User: The target is a DUF192 domain-containing protein, and the binder is a 64-residue minibinder.

Target: MTTVSLENFRTGETIASSVMYADSFWPRLRGLLGRSPLKPYEGLWLIPCQQVHMFGMKYSLSIWFINSRGEVCYILDQLKPGKISPHIKEASSILELPVGWAQKTGTRVGDVLIQSVNH

Starting binder: MAVFGFFKVDDDDGDDDDNLELAIKHYNMYKKAVKIVKDPVFRKNARRMIKILKGAIEELRRRQ

Predicted starting complex, target first:
């Protein structure tokens, strides 16, 4: 099975080794609803997307807003169930990761994520 | 879960029964949320989603 991973260009840290894509209507609507919490290095990439909500969720997430250049342009490292993110006009996509993942990986606004294909 | 800035319902991303349940759940959630949430961008997108989800629910029920 071919997998896709993400790395932080500046730090060299692996951000995710198993990224699910939600790039059509139904997967973006579903998100992680009804699923177990993300395991370390799992992620969901919502494309296109500029805002998320946590209605119906049972756990918190780290929410990273990514612009069209692949830069992290805004971070909510702990968005709790029942909350709504701000709408980030610069964002073209949103990456959902295990809660606290920005702190854990040392990722900050301005960082560039590099996607690679694994075998 | 995404709050969409554009809305195109694709023709095949899973089981119709699962998608119907999901659509009803989100339709009801957005109907409640527009009464409570003050963020104007969220409210605008939620009203759009209500309209789209109503149409999707009608179509999926027709397939049953």
């Amino acid at each position: 099975m071919t997998t896709v991973s993400l790395e932080n260009f500046r730090t060299g840290e692996t951000i995710a080794s198993s990224v699910m894509y939600a790039d059509s209507f139904w997967p973006r609507l579903r998100g992680l609803l009804g699923r177990s919490p993300l395991k370390p290095y799992e992620g969901l990439w919502l494309i296109p997307c500029q805002q998320v909500h946590m209605f119906g969720m049972k756990y918190s997430l780290s929410i990273w807003f990514i612009n069209s250049r692949g830069e992290v342009c805004y971070i909510l490292d702990q968005l709790k169930p029942g909350k709504i993110s701000p709408h980030i006009k610069e964002a073209s996509s949103i990456l959902e990761l295990p809660v606290g993942w920005a702190q854990k990986t040392g990722t900050r606004v301005g960082d560039v994520l590099i996607q690679s294909v694994n075998h | 879960m995404a709050v969409f800035g554009f809305f195109k319902v694709d023709d095949d991303d899973g089981d119709d029964d699962d998608n119907l349940e999901l659509a009803i759940k989100h339709y009801n959630m957005y109907k409640k949320a527009v009464k409570i949430v003050k963020d104007p961008v969220f409210r605008k997108n939620a009203r759009r989603m209500i309209k789209i989800l109503k149409g999707a629910i009608e179509e999926l029920r027709r397939r049953q």

What is the site like?

Advisor: A target helix presents hydrophobic Phe25, Trp26 and Leu29 to the binder's two helices. A target strand, Gln51 to His53, forms backbone hydrogen bonds with the binder's N-terminal loop, and target loops add Leu33, Phe55 and Ile84. All structures and binding effects here are computed, not measured. Each mutant is compared with the reference, the best design so far.

User: Characterise the binding outcome of Phe4→Tyr with Leu53→Phe.

Advisor: Impaired binding is predicted. Binder Phe4 has no stable contact, while Leu53 rests against target Phe25 and Leu29. The mutant cannot be placed reliably, and neither mutation can be blamed alone.

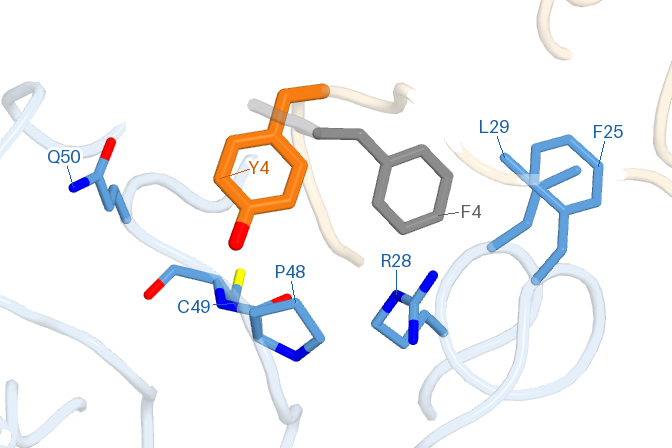
Phe4→Tyr (old side chain gray, new orange) is shown with target Arg28, Pro48 and Gln50 (blue). Each close-up shows one of several predicted models, with close polar atoms joined by dashes; the text goes by what most predictions agree on, which may be fewer bonds.

User: How does Val3→Met fare against the reference?

Advisor: About equally in the predictions. Binder Val3 touches the target strand and hydrogen-bonds to its Gln51 backbone. Methionine lies against target Arg28 instead, but binder Phe4 takes over the backbone bond, perhaps compensating.

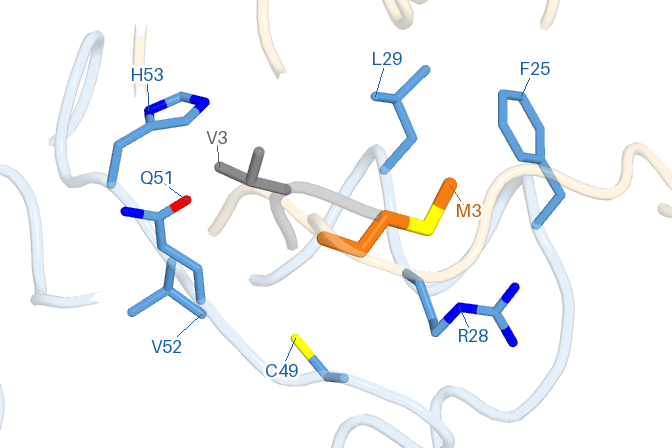
Val3→Met is shown with target Arg28, Gln51 and His53.

User: Tell me if His26→Trp with Phe42→Tyr compromises binding.

Advisor: Yes, predicted binding is compromised. Binder His26 hydrogen-bonds to the backbone of target Leu29, and Phe42 sits against target Phe55 and Ile84. The larger replacements may crowd the interface, but there is no trustworthy mutant pose to confirm that.

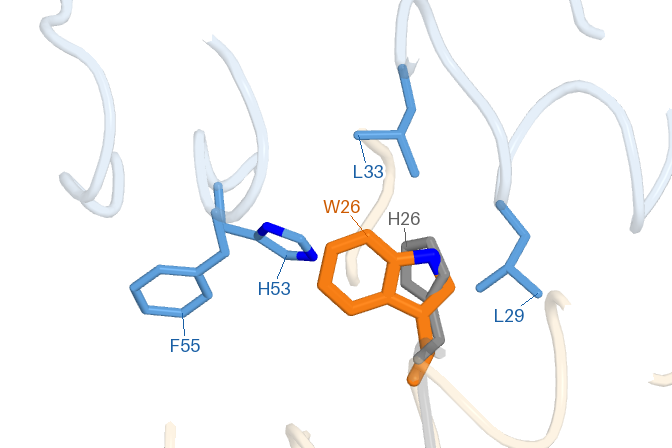
His26→Trp is shown with target Leu29, Leu33 and His53.

User: Thinking about Val41→Ser. Worth it?

Advisor: Not for binding; no change is expected. This second-helix position keeps touching target His87, and the new hydroxyl hydrogen-bonds to it, possibly just replacing a bond to water.

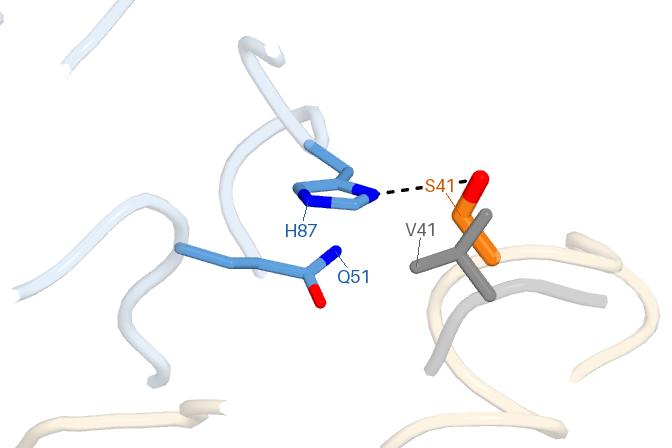
Val41→Ser is shown with target Gln51 and His87.

User: Should Met1→Phe with Asp18→Glu go into affinity maturation?

Advisor: Optional; modelled binding seems unaffected. Binder Met1 touches target Leu33, His53, Phe55 and Met57, whereas phenylalanine touches only His53 and loses the backbone bond to it. Either acid at binder position 18 just grazes target Arg30. The contacts don't explain why the losses are tolerated.

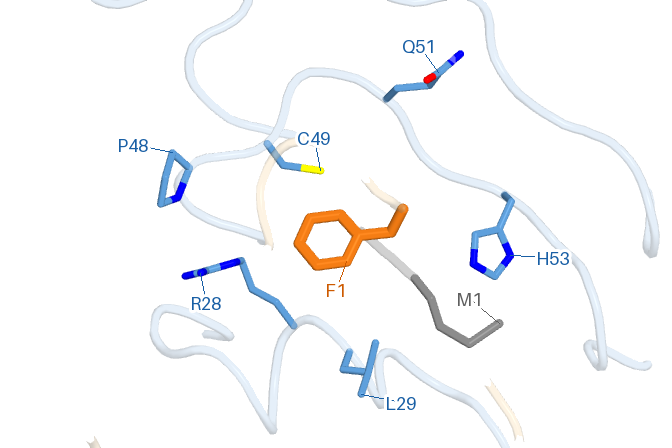
Met1→Phe is shown with target Arg28, Gln51 and His53, the old binder overlaid on the new pose.

User: Characterise the outcome of Lys25→Tyr.

Advisor: Improved binding is predicted, and this mutant becomes the reference. The lysine, in the binder's first helix, hardly reaches target Leu33. Tyrosine settles against it, probably because a ring offers leucine a broader nonpolar surface.

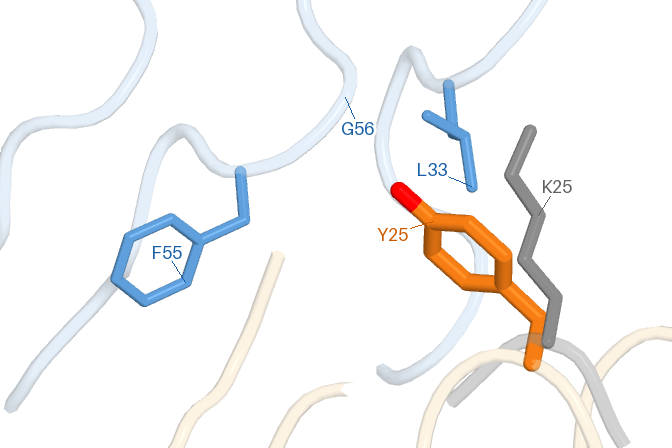
Lys25→Tyr is shown with target Leu33, Phe55 and Gly56.

User: Briefly, how does Asn19→Lys with His26→Ser fare?

Advisor: It is predicted to fare better, so both first-helix mutations join Tyr25 in the reference. Binder position 19 stays against target Trp26. Ser26 keeps contact with target Leu29 but gives up histidine's hydrogen bonds to that residue and target His53, while the binder's Met1 backbone gains one to target Glu96. Serine may relieve crowding, or lysine's long chain may suit the tryptophan; their effects aren't separated.

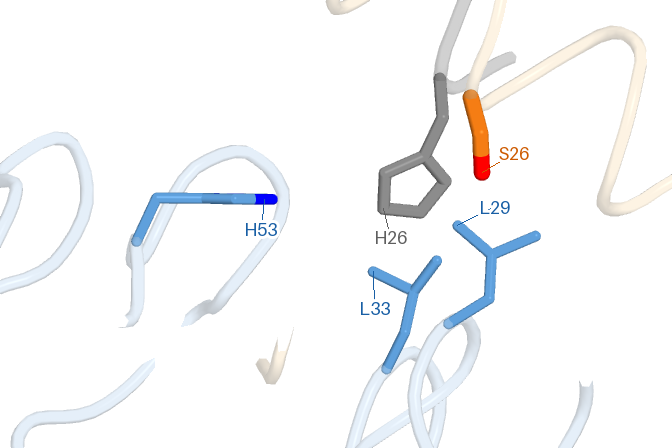
His26→Ser is shown with target Leu29, Leu33 and His53.

User: Tell me if Val3→Tyr with Val41→Ser compromises binding.

Advisor: No, predicted binding is intact, though no better. Binder position 3 moves from target His53 to Arg28 and Cys49, and Ser41 again hydrogen-bonds to target His87. Binder Met1 and Ala2 each lose a backbone hydrogen bond, perhaps offsetting the additions.

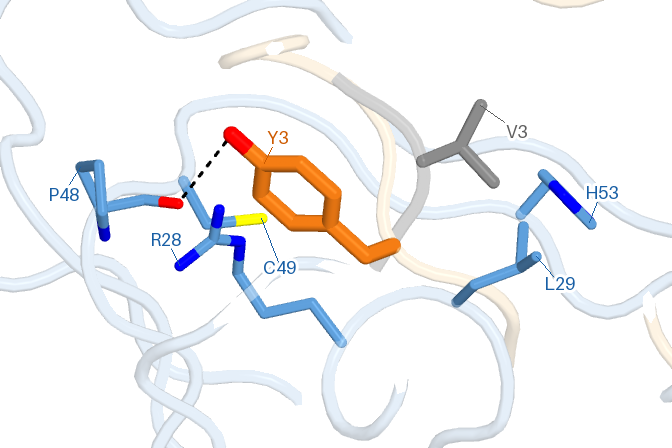
Val3→Tyr is shown with target Arg28, Cys49 and His53.

User: Is Ala33→Arg worth making?

Advisor: Not for binding; no change is expected. Both residues reach target Phe55 from the first helix, arginine presumably through its nonpolar stem. Binder Met1 loses its bond to target Glu96 without evident cost.

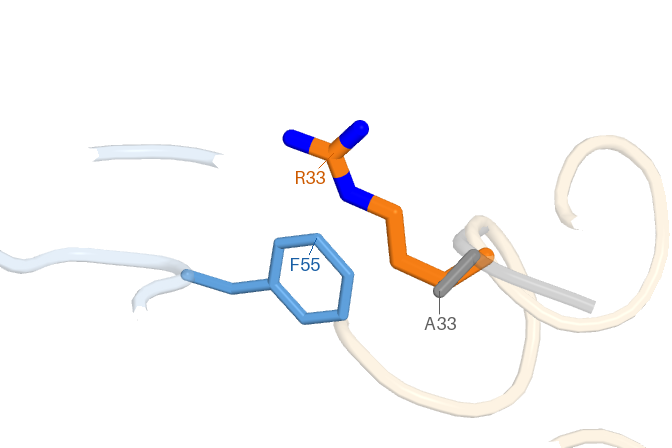
Ala33→Arg is shown with target Phe55.

User: Should Met1→Arg go into affinity maturation?

Advisor: Optional; computed binding seems unaffected. Arginine keeps most of methionine's contacts, including the backbone bond to target His53, and forms a salt bridge with target Glu96 in place of a hydrogen bond. The cost of stripping water from the charges may cancel any benefit.

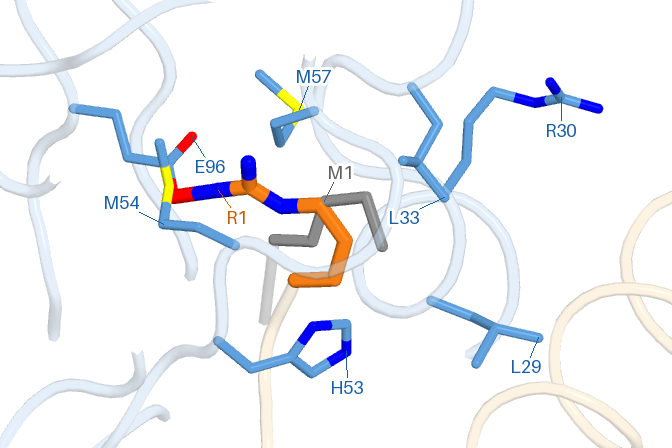
Met1→Arg is shown with target Leu33, His53 and Glu96.

User: Characterise the outcome of Asp39→Tyr with Phe42→His.

Advisor: Impaired binding is predicted. Position 39, between the binder's helices, loses touch with target Ile84. In the second helix, His42 keeps target Ile84 but loses Phe55. A smaller, more polar ring may suit this hydrophobic patch poorly, although either mutation could be responsible.

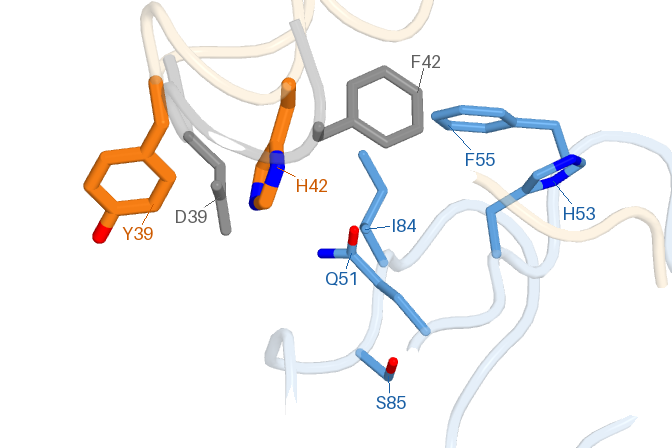
Phe42→His and Asp39→Tyr are shown with target Gln51, Phe55 and Ile84.

User: How does Phe4→Leu with Phe7→Ser compare with the reference?

Advisor: It is predicted to fare about equally. In the binder's N-terminal loop, position 4 lets go of target Gln51, and Phe6 of target Pro48. Position 7 exchanges a glancing contact with target Phe25 for a hydrogen bond to target Arg28, which may balance the losses.

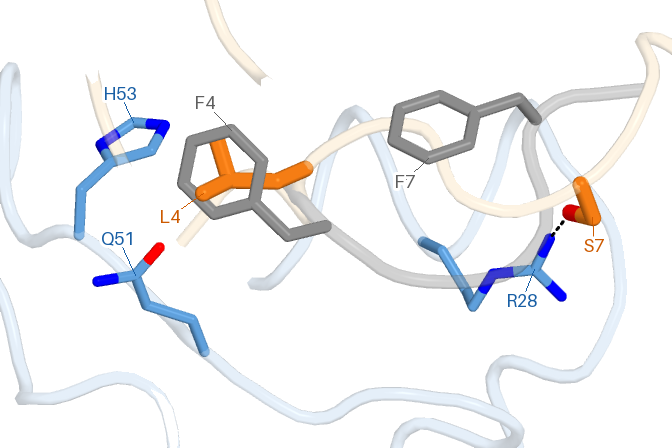
Phe4→Leu and Phe7→Ser are shown with target Arg28, Gln51 and His53.

User: Tell me if Asp12→Leu with Lys19→Val compromises binding.

Advisor: Yes, binding is predicted to suffer. Binder loop residue Asp12 only skims the target, whereas leucine touches target Phe25 and makes a backbone hydrogen bond to target Trp26. Binder position 19 stays on that tryptophan, but Val9 leaves it. These mixed changes don't clearly explain the decline.

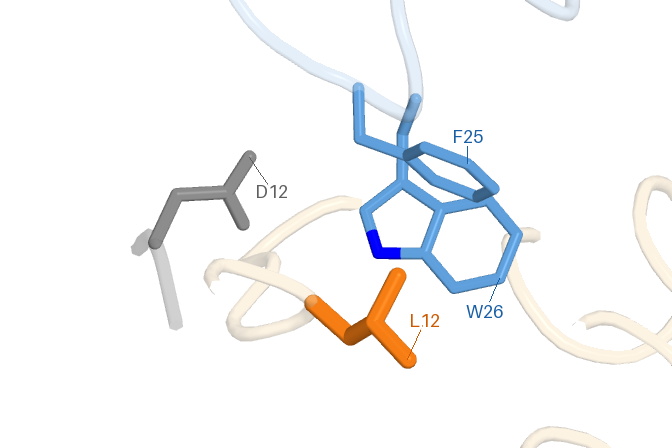
Asp12→Leu is shown with target Phe25 and Trp26, the old binder overlaid on the new pose.

User: Thinking about Leu53→Arg. Worth it?

Advisor: Probably not; binding is predicted to fall sharply. Leu53, in the binder's second helix, lies against target Phe25, and the mutant yields no dependable pose. A charge probably disrupts this hydrophobic contact or the binder's own packing.

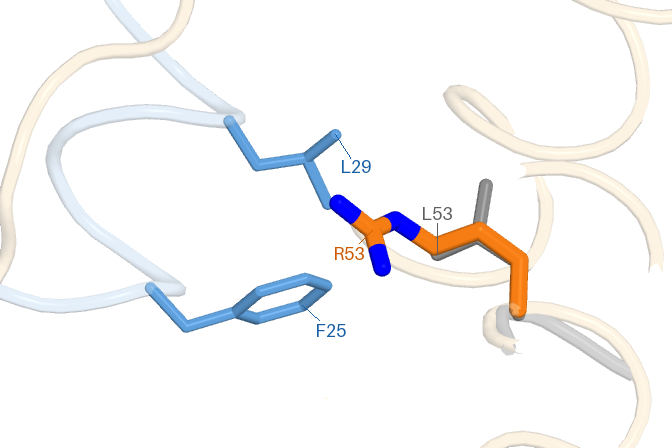
Leu53→Arg is shown with target Phe25 and Leu29, the mutant overlaid on the earlier design's pose.

User: Should Asp18→Glu alone go into affinity maturation?

Advisor: Optional; predicted binding seems unaffected. This first-helix aspartate only brushes target Arg30, and glutamate finds no lasting partner, suggesting a peripheral position.

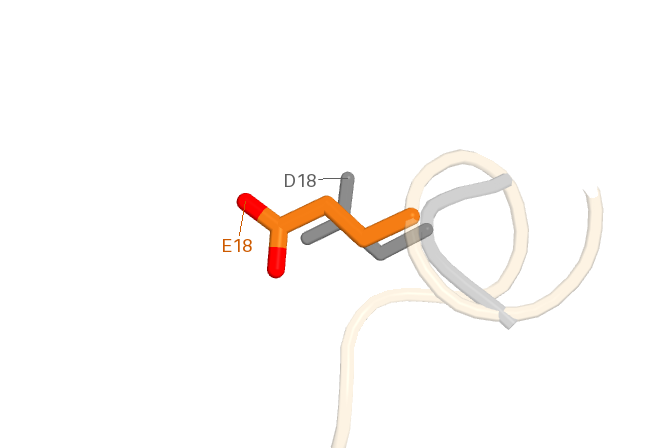
Asp18→Glu is shown with no target residue close enough to draw.

User: Characterise the outcome of Tyr25→Phe.

Advisor: Unchanged binding is predicted, so the reference keeps tyrosine. Both rings rest on target Leu33, which suggests that the ring matters and the hydroxyl is dispensable.

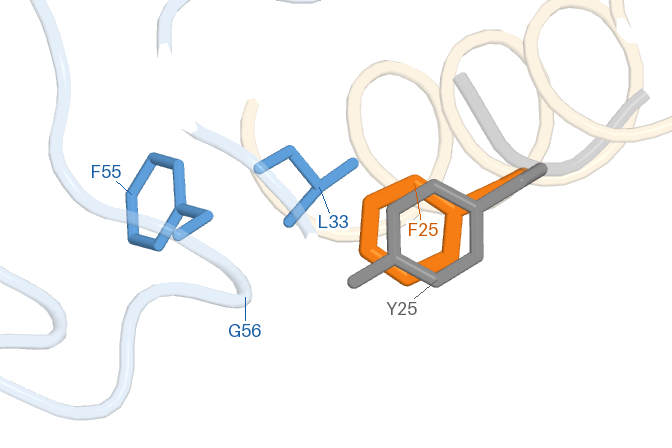
Tyr25→Phe is shown with target Leu33, Phe55 and Gly56.

User: How does Phe6→Asp fare against the reference?

Advisor: It fares better in the predictions and becomes the reference. Aspartate retains contact with target Pro48 and adds a backbone hydrogen bond with target Arg28, while binder Phe4 gains one with target Gln50. A small polar residue may let the loop settle where its backbone pairs better.

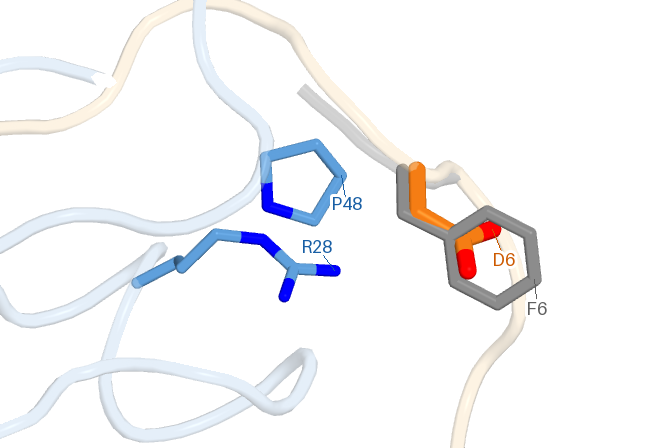
Phe6→Asp is shown with target Arg28 and Pro48.

User: Which design is best overall?

Advisor: The one carrying Phe6→Asp, Asn19→Lys, Lys25→Tyr and His26→Ser. Its predicted binding is far better than the starting binder's, and its interface is modelled with confidence.

Final binder: MAVFGDFKVDDDDGDDDDKLELAIYSYNMYKKAVKIVKDPVFRKNARRMIKILKGAIEELRRRQ

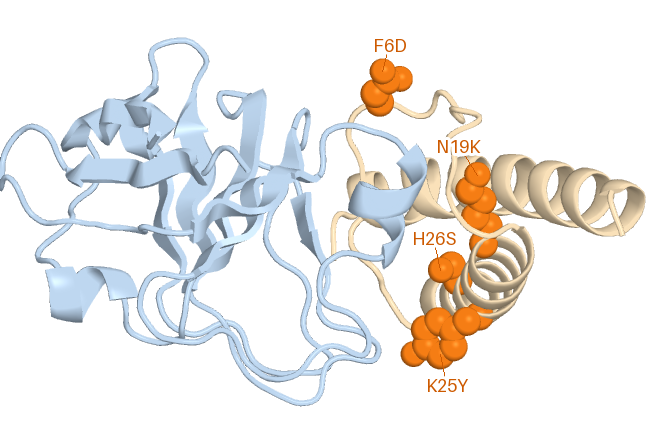
The whole final complex is shown with the target pale blue, the binder pale orange and the mutated side chains as orange spheres.

User: What does this target want from a binder?

Advisor: The predictions favor nonpolar cover for the target helix: binder Met49, Ile52 and Leu53 on target Phe25, and binder Val9, Ala23, Ala56 and Leu60 on target Trp26. They favor an aromatic ring at binder position 25 against target Leu33, and keeping binder Phe42 against target Phe55 and Ile84. Binder Lys19 and Ser26 are supported as a pair.

They also favor an N-terminal loop that makes backbone hydrogen bonds with target Arg28, Gln50, Gln51 and His53, with aspartate at binder position 6. Binder positions 1, 3, 18, 33 and 41 tolerate the replacements tried, and an extra hydrogen bond or salt bridge does not guarantee a predicted gain.

Above all, the predictions argue against arginine at binder position 53. They also disfavor Tyr4 with Phe53, Trp26 with Tyr42, Tyr39 with His42, and Leu12 with Val19 in the binder, though each is judged only as a pair.